Client: My target is an EthD family reductase from Streptomyces apricus, possibly just one domain: MIKMVMTLKRREGMTHDEFTHYQRNVHRPLLMSIPEAEQYIRRFVVSYPVPVPNCPEPDYDSVVETWFDTMDDLNALLFSENFLKTVDPDHKNFVDLNSFGSIISEEEVVIGADLTG

The starting nanobody, numbered sequentially rather than by an antibody scheme, is: DVQLVESGGGLVQPGGSLRLSCAASGRTSSIYLMGWFRQAPGKEREFVVAINWSGQTADAVSLEGRFTISRDNAKNTVYLQINSLRPEDTAVYYCASTNGIPLIISEFSVNADYWGQGTLVTVSS

How does it sit?

Consultant: Every structure and outcome here is a prediction, with no measured affinity behind it. The binder's CDR1 and CDR2 meet the target's helical surface around Asn75 and Phe79. CDR3 reaches the strand residues Met4 and Leu8 and runs along target Asp88, His91, Lys92 and Leu97. Each step is compared with the running best, and only improvements carry forward.

Client: Take I101L. Binder Ile101 packs against target Met4, Leu74 and Ile104.

Consultant: It ranks worse. Leucine keeps Met4 but trades the other two for Leu78, so where the side chain branches probably matters.

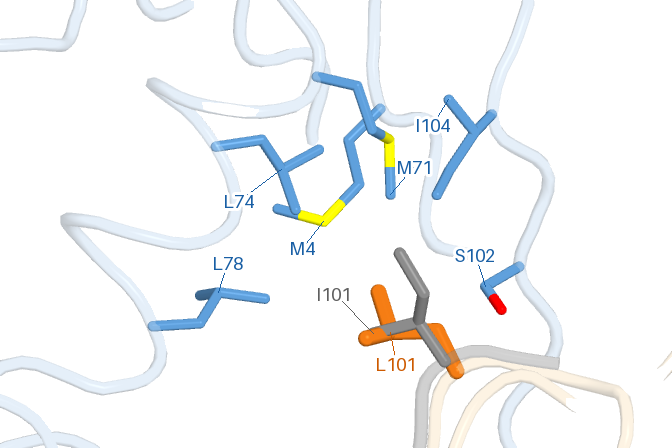
I101L near target Met4, Leu74, Leu78 and Ile104, with the old side chain gray, the new one orange and target residues blue. The close-ups each come from a single predicted structure, whose polar contacts are dashed; some don't hold up in repeat predictions, and the text doesn't count them.

Client: What about P102M? The proline only grazes target Phe100.

Consultant: That is expected to hurt. Methionine finds no stable contact, the pose shifts, and binder Leu103 leaves target His91 and Val95. Proline's rigid ring may hold the loop in shape.

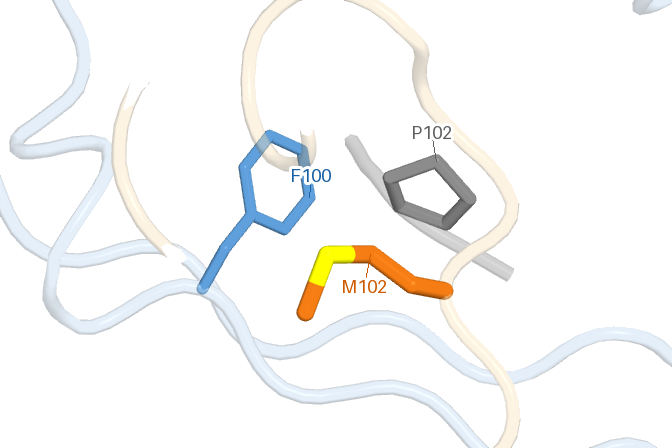
P102M beside target Phe100.

Client: And I101G, removing the side chain that meets target Met4, Leu74 and Ile104?

Consultant: The modelled interaction gets weaker. Glycine makes no lasting contact, the binder moves, and its Leu103 loses target His91, Val95 and Phe100. Isoleucine seems to anchor the loop.

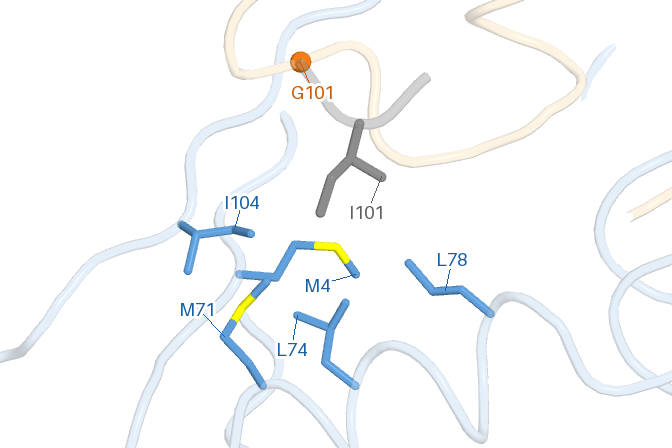
I101G near target Met4, Leu74 and Ile104.

Client: In CDR2, Asn52 rests on target Phe79. What does N52G do?

Consultant: It is predicted to diminish binding. Glycine hardly reaches the ring, and that lost packing probably outweighs the new CDR3 contacts with target Leu97.

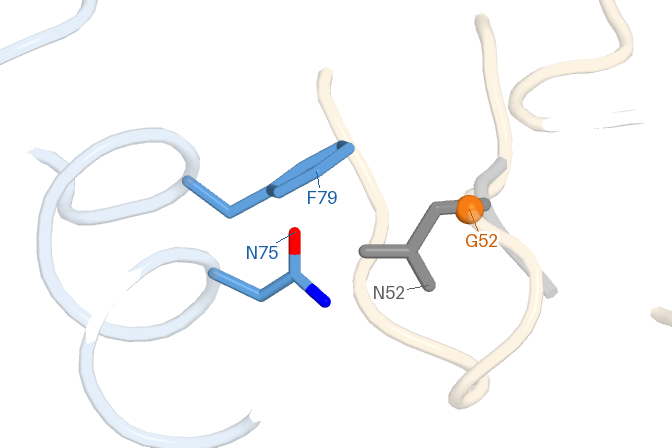
N52G beside target Asn75 and Phe79.

Client: S106A? The serine just brushes target Asp88.

Consultant: It ranks far worse. Alanine packs against target Asp88 and Leu97 and makes a backbone hydrogen bond to Asp88, but the pose shifts and binder Leu103 loses target His91 and Val95. The hydroxyl may help set the loop's conformation.

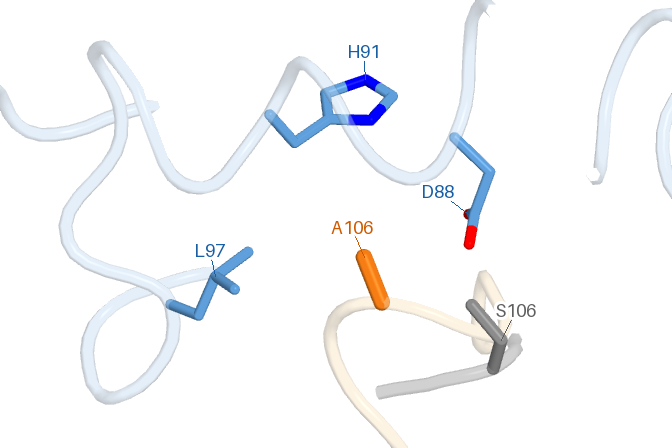
S106A near target Asp88, His91 and Leu97, with the old binder laid onto the new pose.

Client: Ile105 lies against target Leu78, Phe79 and Leu84, its backbone hydrogen-bonded to Asp88. How does I105K fare?

Consultant: The modelled interaction weakens. Lysine adds a salt bridge to Asp88 but loses Leu78, suggesting that hydrophobic fit is worth more here than charge pairing.

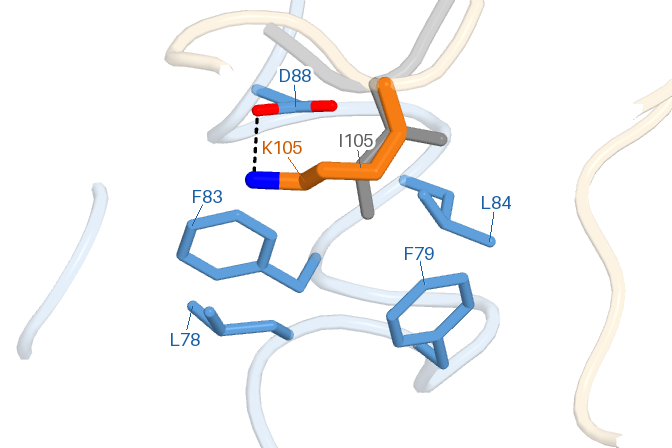
I105K among target Leu78, Phe79, Leu84 and Asp88.

Client: What about S106T+N111Q? Ser106 skims target Asp88, and Asn111 skims target Leu97.

Consultant: The pair is expected to help and becomes the running best. Threonine keeps a hydroxyl and lightly touches target Leu84 and Asp88. The longer glutamine hydrogen-bonds to Leu97's backbone and packs on target Phe100. That reach may contribute, but neither substitution can be credited alone.

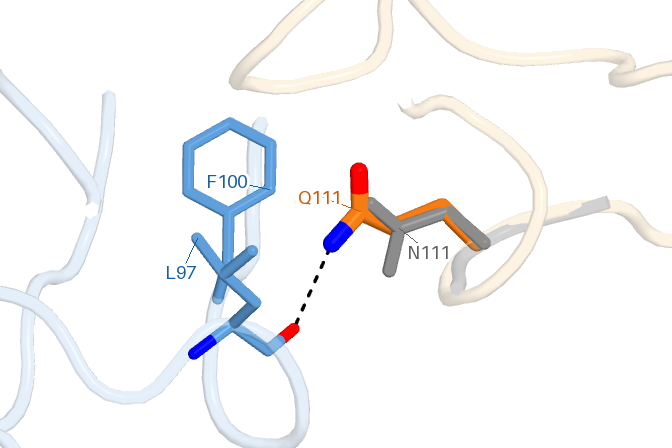
N111Q beside target Leu97 and Phe100.

Client: A58R+E107D? Ala58 touches target Phe79 and Leu84, while Glu107 packs and forms a salt bridge with target Lys92.

Consultant: Together they rank worse. Arginine keeps the packing and pairs with target Glu81, but aspartate has no steady partner, and binder Gln111 loses its hydrogen bond. Either substitution could be responsible.

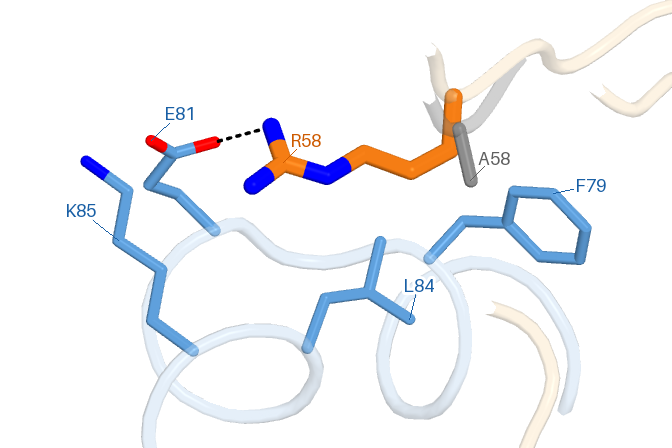
A58R near target Phe79, Glu81 and Leu84.

Client: And I105W, where isoleucine contacts target Leu78, Phe79, Leu84 and Asp88?

Consultant: Predicted binding falls sharply. Tryptophan loses Leu78, as lysine does, and binder Ala58, Leu103 and Gln111 each lose a contact. Its bulky ring probably disturbs the surrounding fit.

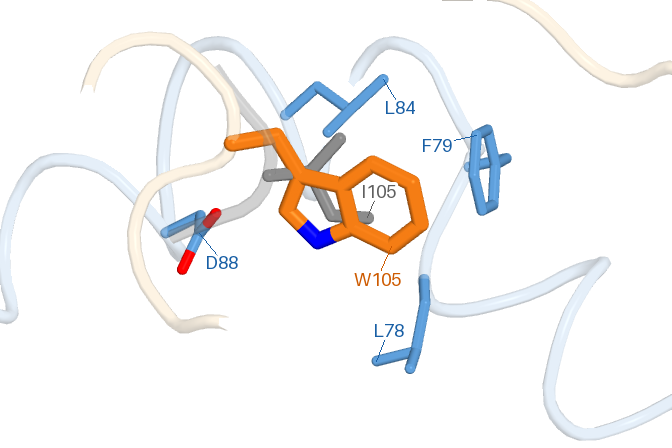
I105W among target Leu78, Phe79, Leu84 and Asp88.

Client: Gln56 sits against target Asn75 and Phe79. What happens with Q56Y?

Consultant: The ranking is about the same, so glutamine stays. Tyrosine adds hydrogen bonds to target Asp72 and packing on Ala76, but binder Ile101 and Val110 lose contacts. Gains and losses may cancel.

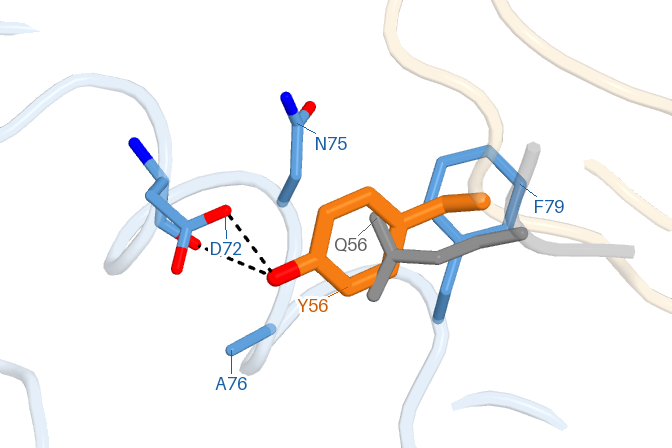
Q56Y beside target Asp72, Asn75, Ala76 and Phe79.

Client: L103R? That leucine nestles among target His91, Val95, Leu97 and Phe100.

Consultant: It ranks far worse. The complex cannot be placed reliably, so there are no new contacts to read. Burying a charge in this largely hydrophobic pocket is a plausible cause.

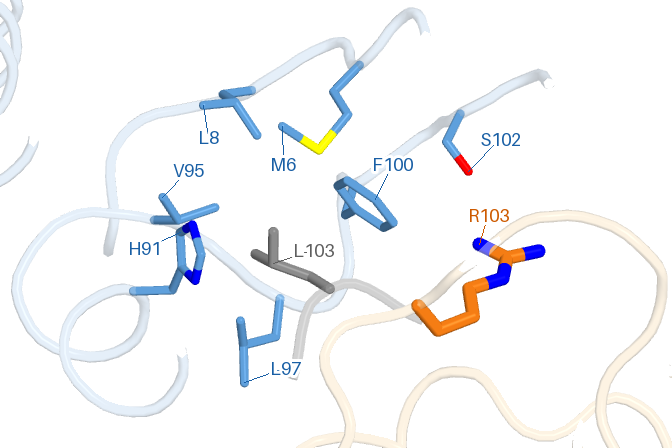
L103R laid onto the earlier design's pose, near target His91, Val95, Leu97 and Phe100.

Client: And L103F, in the same pocket?

Consultant: That is expected to hurt. Phenylalanine keeps those contacts and reaches target Met6 and Leu8, but binder Ile101 loses target Met4 and a backbone hydrogen bond to Ser102. The larger ring may displace its neighbor.

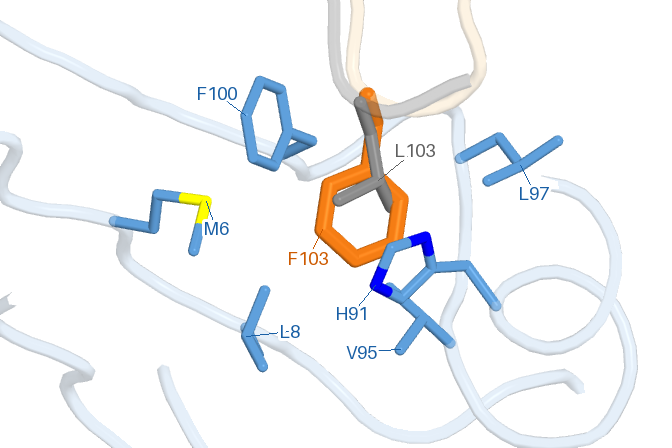
L103F among target Met6, Leu8, His91, Val95, Leu97 and Phe100.

Client: Y32L+A58E? Tyr32 hydrogen-bonds to target Asn75, and Ala58 meets target Phe79 and Leu84.

Consultant: The modelled interaction gets much weaker. Leucine touches target Ile104 in place of the hydrogen bond, and glutamate only grazes Leu84. Losing that bond or putting charge beside hydrophobic residues could each be costly.

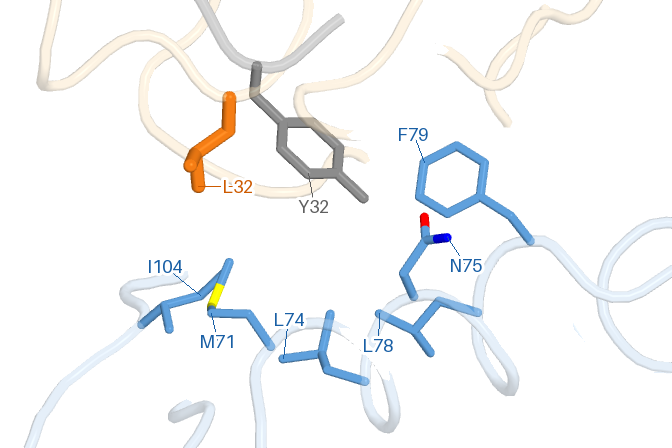
Y32L near target Asn75, Phe79 and Ile104.

Client: The binder's own Ile104 contacts target Asp88, His91, Lys92 and Leu97. What about I104V?

Consultant: It is predicted to boost binding, and valine joins the running best. It keeps just Asp88 and Leu97, so contacts don't explain the gain. Perhaps a smaller side chain lets the loop settle more easily.

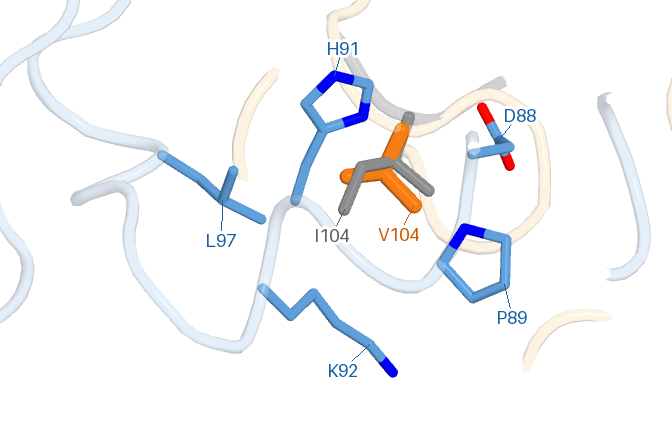
I104V near target Asp88, His91, Lys92 and Leu97.

Client: I101V+L103Y? Ile101 meets target Met4, Leu74 and Ile104. Leu103 occupies its pocket, now with a backbone hydrogen bond to target His91.

Consultant: This ranks worse. Valine loses Leu74 while gaining target Met6 and Leu78, and tyrosine extends to hydrogen-bond with target Thr7's backbone. The ring may crowd the pocket, though the two effects cannot be separated.

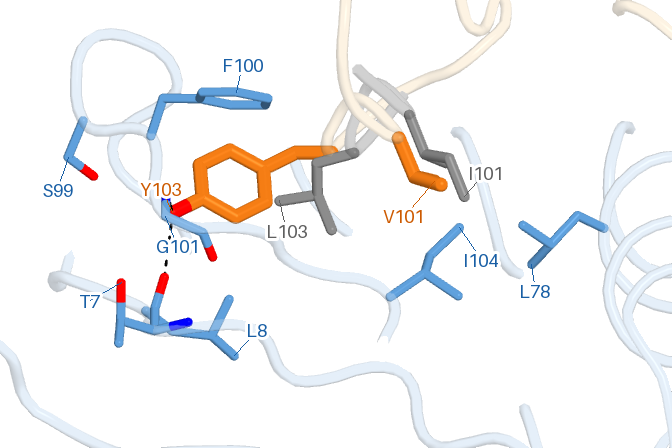
I101V+L103Y near target Thr7, Leu8, Leu78, Phe100 and Ile104.

Client: What of I101Y, replacing that same isoleucine against target Met4, Leu74 and Ile104?

Consultant: Predicted binding diminishes. Tyrosine keeps Met4, gains target Leu78 and hydrogen-bonds to Asp88, but loses Leu74 and Ile104. Binder Val104 and Ile105 also shed contacts, suggesting the ring intrudes on their space.

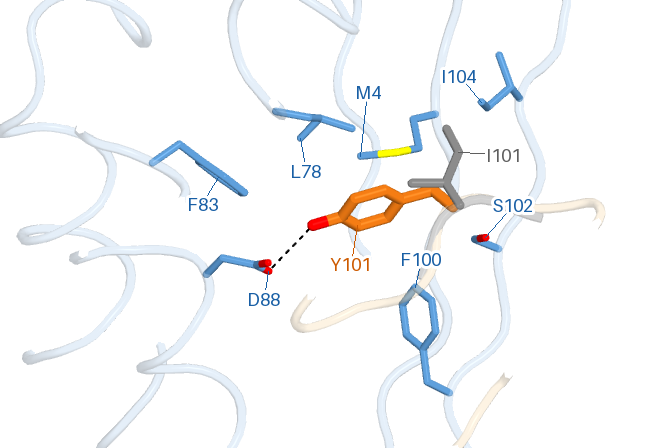
I101Y near target Met4, Leu78, Asp88 and Ile104.

Client: And E107D by itself? Glutamate has packing and a salt bridge with target Lys92.

Consultant: The modelled interaction gets stronger, making this the running best. Aspartate keeps the salt bridge without the packing, and its shorter chain may cost less to immobilize. The earlier loss with A58R could reflect the arginine, or the binder's having isoleucine at 104 in that step.

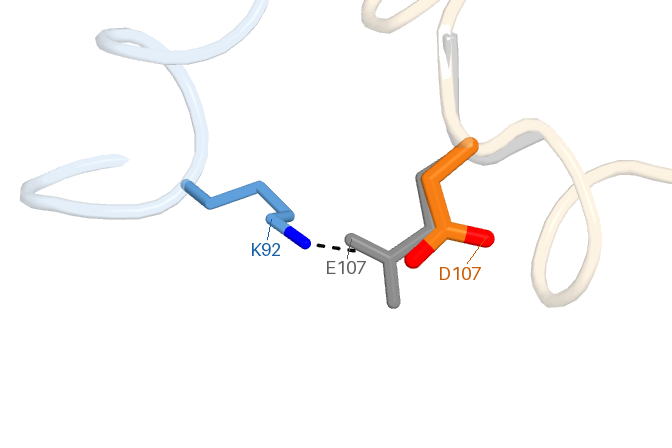
E107D beside target Lys92.

Client: T57I+L103I? Thr57 lightly touches target Phe79 and Leu84, and Leu103 contacts target His91, Val95, Leu97 and Phe100.

Consultant: The ranking hardly moves, so neither is kept. Ile57 remains peripheral, and Ile103 holds His91 and Phe100 but loses the other two. Binder Ile101 gains target Leu78, which may compensate.

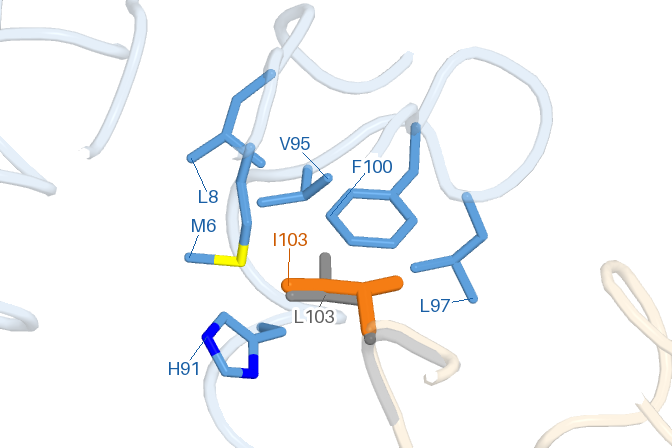
L103I among target His91, Val95, Leu97 and Phe100.

Client: Which design comes out best overall?

Consultant: The one carrying I104V+S106T+E107D+N111Q, which ranks far better than the start and has a confidently predicted interface: DVQLVESGGGLVQPGGSLRLSCAASGRTSSIYLMGWFRQAPGKEREFVVAINWSGQTADAVSLEGRFTISRDNAKNTVYLQINSLRPEDTAVYYCASTNGIPLVITDFSVQADYWGQGTLVTVSS

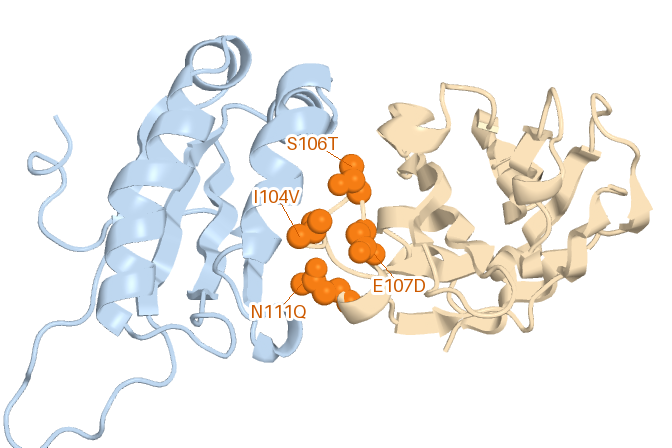
The final complex, with the target pale blue, the binder pale orange and side chains that differ from the start as orange spheres.

Client: So what does this target want from a binder?

Consultant: The predictions favor medium-sized aliphatic side chains in CDR3: Ile101 against target Met4, Leu74 and Ile104; leucine, or perhaps isoleucine, at 103 beside target His91 and Phe100; and Ile105 on target Leu78, Phe79 and Leu84. Around these they favor a rigid Pro102, a compact Val104 and Asp107 paired with target Lys92. Thr106, which hydrogen-bonds to target Asp88 in the final model, is favored together with Gln111.

Outside CDR3, they support keeping Asn52 against target Phe79 and, less certainly, Tyr32 and Ala58. They disfavor charged or aromatic residues at 103 and 105, glycine or tyrosine at 101, and losing the hydroxyl at 106. Extra contacts often bring no predicted gain when neighboring residues lose theirs.